Designing a minibinder against a halobacterial endonuclease

This site on an endonuclease from Halobacteria mixes aromatic and aliphatic side chains with acidic loops. Nonpolar groups gain from being covered, while charged groups pay for losing their water, and a 77-residue helical minibinder has to accommodate both. All structures and outcomes here are computed, with no measured affinity behind them.

Target sequence: MSKVDHDPASRRYAKKWQETLDRDESYYIPEKYQLGIVANYLSRHDITYTTEGEVFCYPIDILAVKRGSTIAIELKSRNVGAGIEQAQRNTDYVDYSFLSLWDDDITDELLSRVSDLNIGLLGVGETVTVYSGPSQTGQELCKRSSVIETILDDVRGDPPIQQQ

Starting binder: NEDEEEELIEEALSRGLSISELFERTDRFPDSEAAFRFLRRLMRALVERPASDEVQARIFLFARRFTRRYPARRRRQ

This is the structural model for those sequences.
């Protein structure tokens, strides 16, 4: 993940915040900022990852591997329910599935709901906090080695291997 | 006073300040209205001056937490 100078979208979001400060509204913070913080967290913990990875044409926001275990992370800045559904679907493809939210969007009610599901929850602020850890999934639609190789190919920048 | 605020804005945009540091510095303002004026200036500066994604994210998070601590309803009176 490279550092990027201020872009038009970022300028627009800052302007919207400036215009809405008097309304007691919490404006959403774009997912690209959440991605940057999570990616830095993964890098600092020596977790190999790729963004927008695909497992048999199934896209995953962040696909990672640590000590042979595969990890999916769904990033959401809003529409928490859709994020939960996607994180649950991700359990079909990886060993551990997480939903990632801005930390100040996480409520006790959400923590209670997620605790009954087979997904984990990350809270993103200045750093990443693990609010809930997932159980290893019992269903595997893909071989673990195939998912790991996809991640490693993306990290190396190699084209997808079609042979051998 | 305004010079000091501009120095704080430049520090926040160039090197970045942690959210804790931003609150520590804004807690030194005489009241929440002065701190909100600073926040408005900071957001204007963020519109006008580029900063890294990390710095921008930190400022957005600070602003979101600040507005939850000091709701606008209290500011309108």
């Amino acid at each position: 993940m490279s550092k990027v100078d201020h872009d038009p979208a970022s300028r627009r979001y800052a302007k919207k915040w400036q215009e809405t400060l008097d309304r007691d509204e919490s404006y959403y913070i774009p997912e690209k900022y959440q991605l940057g913080i999570v990616a830095n967290y993964l890098s600092r913990h020596d977790i190999t990852y790729t963004t927008e990875g695909e497992v048999f044409c199934y896209p995953i926001d962040i696909l990672a591997v640590k000590r042979g275990s595969t990890i999916a992370i769904e990033l959401k800045s809003r529409n928490v329910g859709a994020g939960i559904e996607q994180a649950q679907r991700n359990t079909d493809y990886v060993d551990y599935s997480f939903l990632s939210l801005w930390d100040d969007d996480i409520t006790d009610e959400l923590l209670s709901r997620v605790s009954d599901l087979n997904i984990g929850l990350l809270g993103v602020g200045e750093t990443v906090t693990v609010y809930s850890g997932p159980s290893q999934t019992g269903q595997e639609l893909c071989k673990r080695s195939s998912v790991i190789e996809t991640i490693l190919d993306d990290v190396r920048g190699d084209p997808p291997i079609q042979q051998q | 006073n305004e010079d000091e605020e501009e120095e704080l804005i430049e520090e926040a945009l160039s090197r970045g300040l942690s959210i804790s540091e931003l609150f520590e510095r804004t807690d030194r303002f005489p009241d929440s209205e002065a701190a909100f004026r600073f926040l408005r200036r900071l957001m204007r500066a963020l519109v006008e001056r580029p900063a890294s994604d990390e710095v921008q994210a930190r400022i957005f998070l600070f602003a979101r937490r600040f507005t939850r601590r000091y709701p606008a309803r209290r500011r309108r009176q």

Swaps always refer to the binder. Each mutant is made from, and compared with, the parent sequence, meaning the best design so far.

Mutant 1. What does S52→W/F60→Y/R64→K do? Prediction: It ranks far worse. In the parent sequence, loop residue S52 has no steady contact, but on helix 4, F60 nestles among target Y13, A14, W17, I29 and Y33, and R64 pairs with target D104 and D105. The mutant cannot be placed reliably. Burying tyrosine's hydroxyl may be costly, though that swap is not isolated.

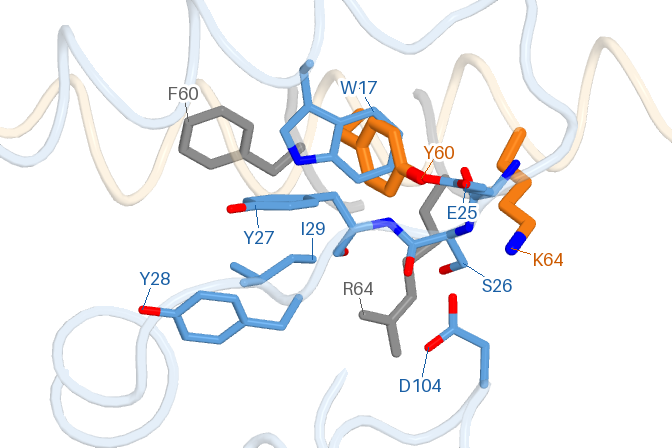
R64→K and F60→Y overlaid on the parent's pose near target W17, I29 and D104, with old side chains gray, new ones orange and target residues blue. Here and below, any dashes link polar atoms that lie close in one sampled model; only those that persist from model to model count as bonds in the text.

Mutant 2. How does R49→Y/F60→V/R64→Y fare? Prediction: The ranking gets worse. Valine loses the ring's contacts with target A14 and W17, and Y64 cannot form arginine's salt bridges. Binder loop position 49 only grazes target H6 either way. An underfilled pocket is one plausible cause.

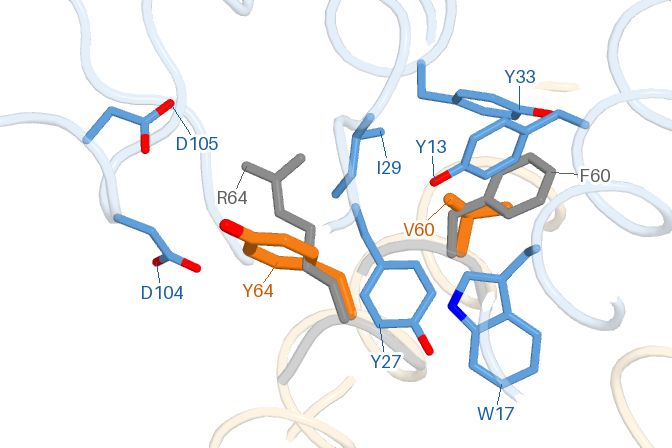
R64→Y and F60→V with target Y13, W17, Y33 and D104.

Mutant 3. What follows from S18→V/R65→N? Prediction: This mutant ranks worse. V18, in a binder loop, settles against target E126, while N65 on helix 4 trades a salt bridge to target D103 for simple contact with D104. The lost charge pairing may outweigh the added packing.

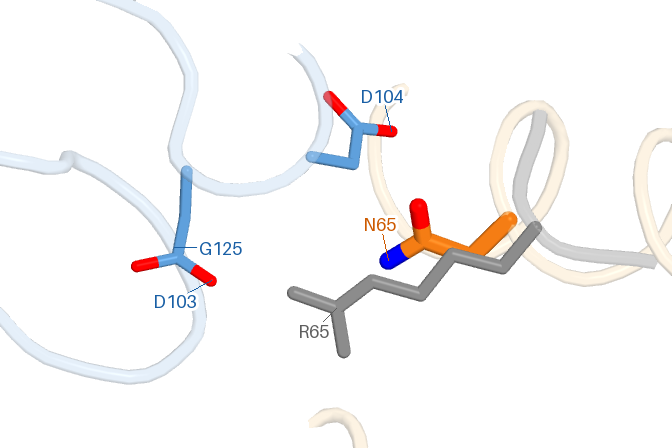
R65→N beside target D103, D104 and G125.

Mutant 4. What about F60→H/L61→M? Prediction: Far worse than the parent sequence. Binder L61 originally lies against target I29, W102 and G125, extending the patch that F60 covers. No dependable pose emerges, but a polar ring beside a more flexible chain probably suits this greasy surface poorly.

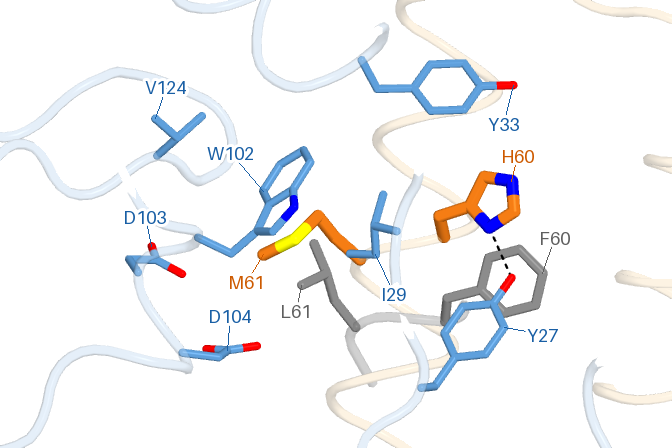
F60→H and L61→M near target I29, Y33 and W102.

Mutant 5. Where does F36→L/M43→L rank? Prediction: It ranks better, and both swaps enter the parent sequence. On helix 3, L36 rests on target L21, which phenylalanine only brushes. L43 keeps methionine's contacts with target W17 and Q18 and also reaches L21. The leucines seem to fit this target helix more snugly, despite a lost hydrogen bond from the binder's V47 backbone to target R11.

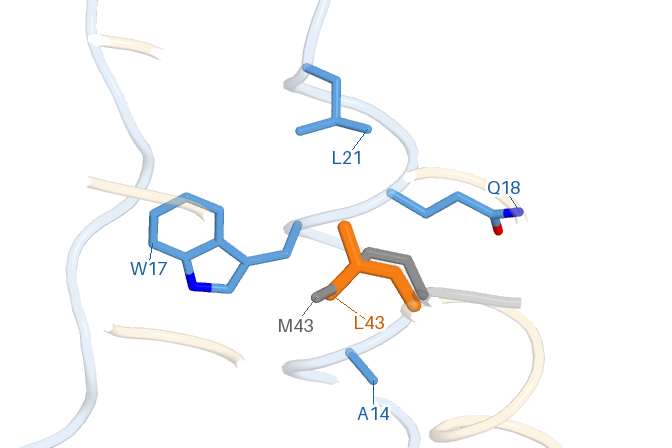
M43→L against target W17, Q18 and L21.

Mutant 6. What happens with L39→F/F60→N? Prediction: The result is far worse. L39 on helix 3 normally meets target L21, where a ring might crowd, and asparagine is small and polar for the aromatic pocket around target W17. With no trustworthy pose, both explanations remain inferences.

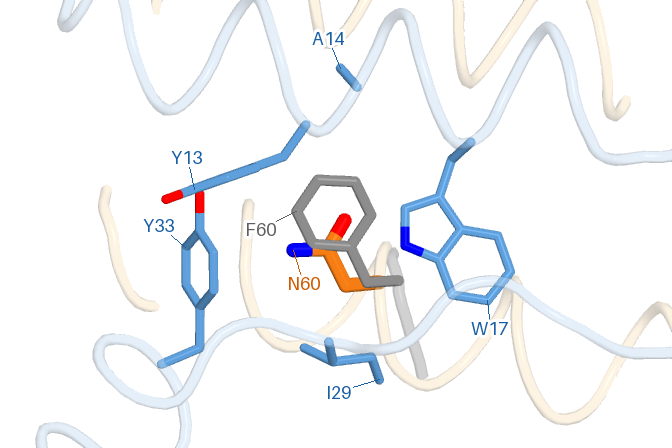
F60→N overlaid on the parent's pose among target Y13, W17 and Y33.

Mutant 7. How does D53→E/R64→K compare? Prediction: It ranks about level, so the parent sequence stays. E53 on helix 4 preserves the salt bridge to target K32. K64 retains target W17, I29 and D105 but lets go of W102 and D104, while binder R58 gains a salt bridge to target E126. Lysine's acceptability here suggests that the other swaps hurt mutant 1.

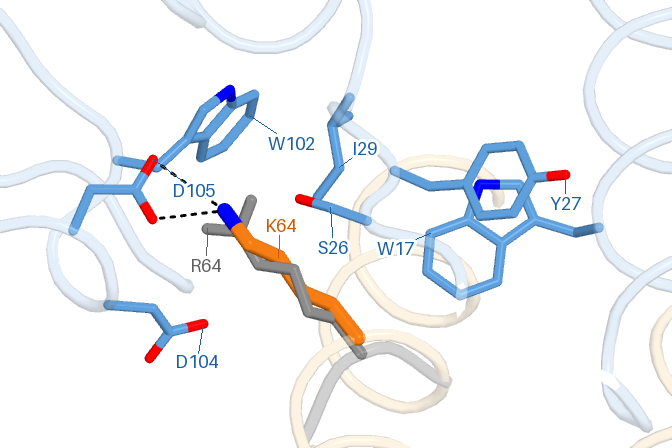
R64→K with target W17, I29, D104 and D105.

Mutant 8. What comes of I19→V/D53→I? Prediction: The pair ranks better and is carried forward. V19 on helix 2 keeps the backbone hydrogen bond to target E126. I53 gives up the salt bridge to target K32 and lies against D5 as well as Y33. Nearby, binder P50, A51 and S52 engage target V4, D5 and S2, with A51 making a backbone hydrogen bond. This hold on the target's N-terminus may more than repay the lost charge pairs, which include binder R64 with target D104.

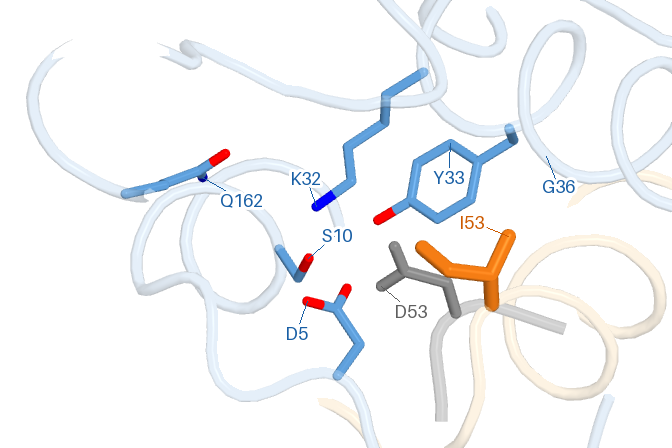
D53→I near target D5, K32 and Y33.

Mutant 9. What is the effect of L43→S/L61→N? Prediction: It ranks far worse. In the parent sequence, L43 covers target W17 and Q18, and L61 covers target I29, W102, G125 and E126. The new pose is uncertain, but these polar replacements presumably leave nonpolar surface poorly covered.

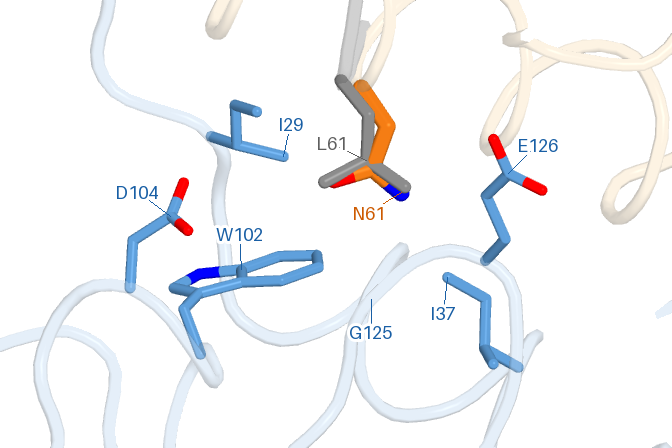
L61→N with target I29, W102 and G125.

Mutant 10. How does S20→E/L46→A turn out? Prediction: Worse than the parent sequence. Position 20 on helix 2 hardly meets target E126 with either side chain. On helix 3, alanine cannot reach target A14 as leucine does, and binder P50 loses target V4 and H6. Reduced packing is the likelier cause.

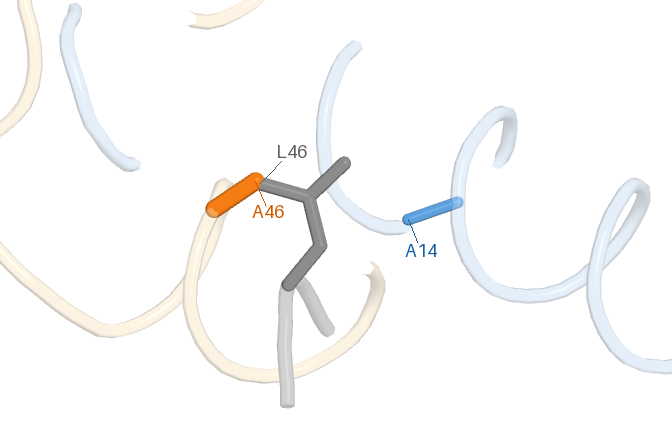
L46→A opposite target A14.

Mutant 11. What does R44→N/F60→M bring? Prediction: A far worse ranking. Position 44 on helix 3 stays at the fringe of target Q18. M60 still touches target W17, I29 and Y33 but misses Y13 and A14, suggesting that hydrophobicity alone cannot replace the broad, flat ring.

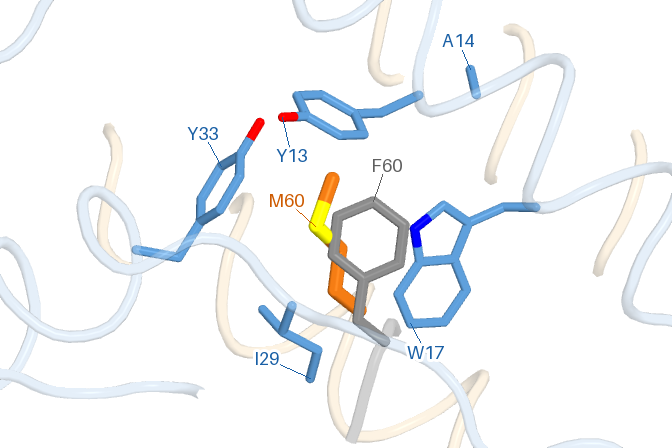
F60→M among target Y13, A14, W17, I29 and Y33.

Mutant 12. And L43→Q/E54→D/R68→H? Prediction: This combination ranks far worse. Q43 gains a hydrogen bond to the target's A14 backbone, and D54 on helix 4 gains one to target N40. However, H68, further along that helix, loses arginine's links to target D104 and D105. The binder shifts and helix 3 sheds packing contacts, for which the new bonds apparently do not compensate.

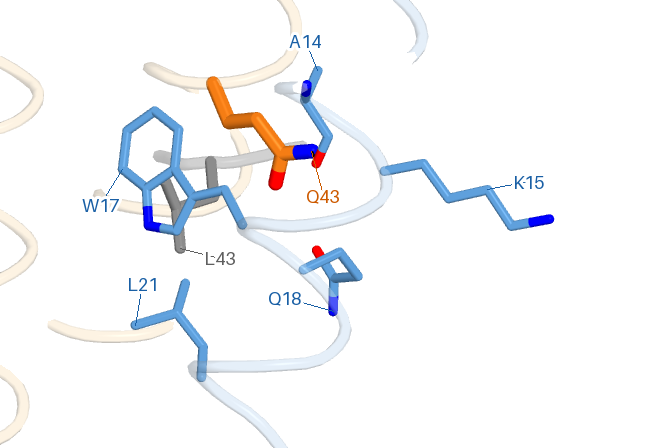
L43→Q beside target A14, W17 and Q18.

Mutant 13. Where does S52→T/R64→D land? Prediction: The ranking is essentially unchanged, and the parent sequence stays. T52 touches target K3 as well as S2. D64 still lies on target W17, but loses the salt bridge to D105 and puts negative charge near D104. Binder R40 gains bonds to target L21 and D24, so either the charge at position 64 matters little or the gains mask its loss.

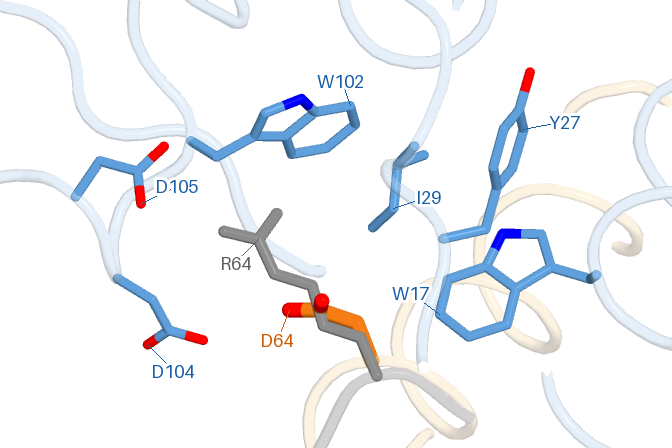
R64→D near target W17, I29, D104 and D105.

Mutant 14. How does S52→T/E54→I/T67→Q perform? Prediction: It ranks better, and all three swaps are kept. T52 again adds target K3, while the other two positions go from marginal to steady contact. I54 meets target I37, an aliphatic match. Q67 on helix 4, longer than threonine, hydrogen bonds to target S26 and the backbone of T20 and L21. Any of the three may contribute.

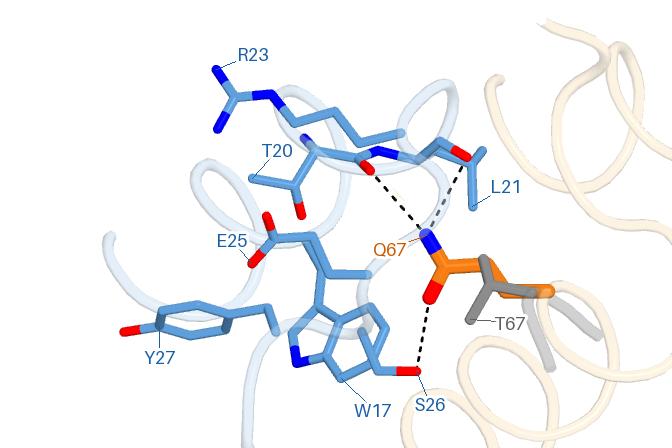
T67→Q with target T20, L21 and S26.

Mutant 15. What results from L46→G/I53→T/L61→A? Prediction: The mutant comes out far worse. The swaps trim side chains that cover target A14, Y33 and W102, respectively, and glycine may also loosen helix 3. No reliable pose is available to separate these effects.

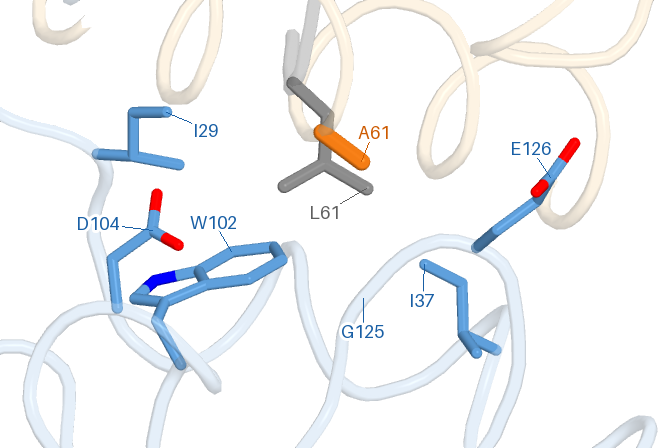
L61→A facing target I29, W102 and G125.

Mutant 16. What about V19→N/L36→F/P50→M? Prediction: Its ranking is far worse. N19 and F36 keep their contacts with target E126 and L21, while M50 in the loop retains target H6 but loses V4. Elsewhere, binder F60 loses target W17 and binder L46 loses target A14. Proline's rigidity may help set the interface, but the local contacts do not fully explain so large a drop.

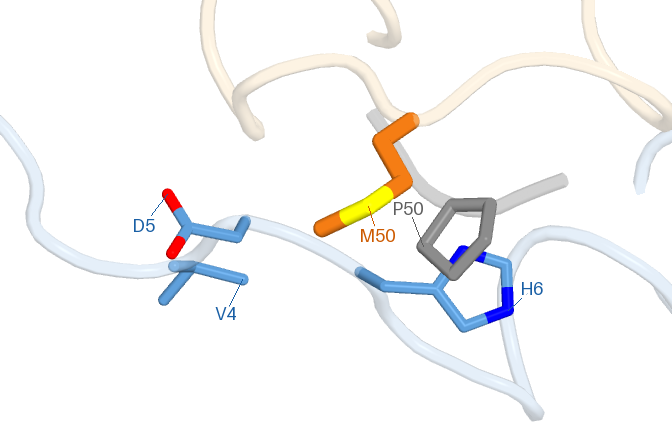
P50→M beside target V4, D5 and H6.

The best design overall is mutant 14, which carries I19→V/F36→L/M43→L/S52→T/D53→I/E54→I/T67→Q. It ranks far better than the start, and its interface is predicted with confidence.

Final binder: NEDEEEELIEEALSRGLSVSELFERTDRFPDSEAALRFLRRLLRALVERPATIIVQARIFLFARRFQRRYPARRRRQ

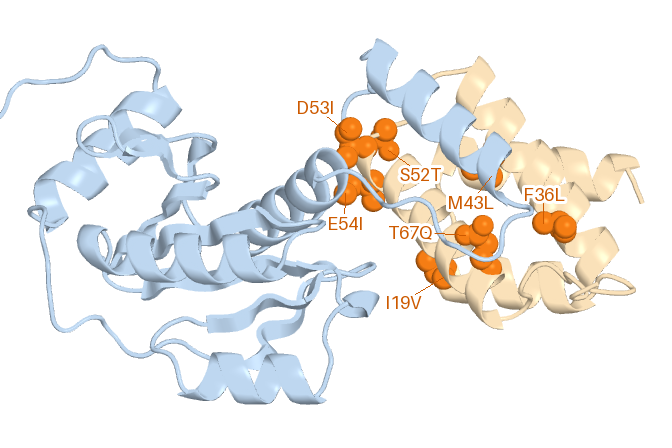
The final complex, with the target pale blue, the binder pale orange and side chains that differ from the start as orange spheres.

What does this target want from a binder? The predictions favor a nonpolar center, with binder F60 among target Y13, W17 and Y33, and binder L61 against target I29 and W102. Every mutant that replaces either ranks worse, although always alongside other swaps. They also favor leucines at binder positions 36, 39, 43 and 46, lining the target helix from A14 to L21, and isoleucines at 53 and 54, against target Y33 and I37.

Around that center, the favored design lays its P50–T52 loop along the target's N-terminus, offers hydrogen bonds from Q67, and pairs R65 and R68 with the acidic patch at target D103 and D104. Binder position 64 is more forgiving than its many contacts suggest, and the salt bridge to target K32 appears dispensable. The predictions argue against shrinking the central side chains or making them polar, even when doing so adds a hydrogen bond.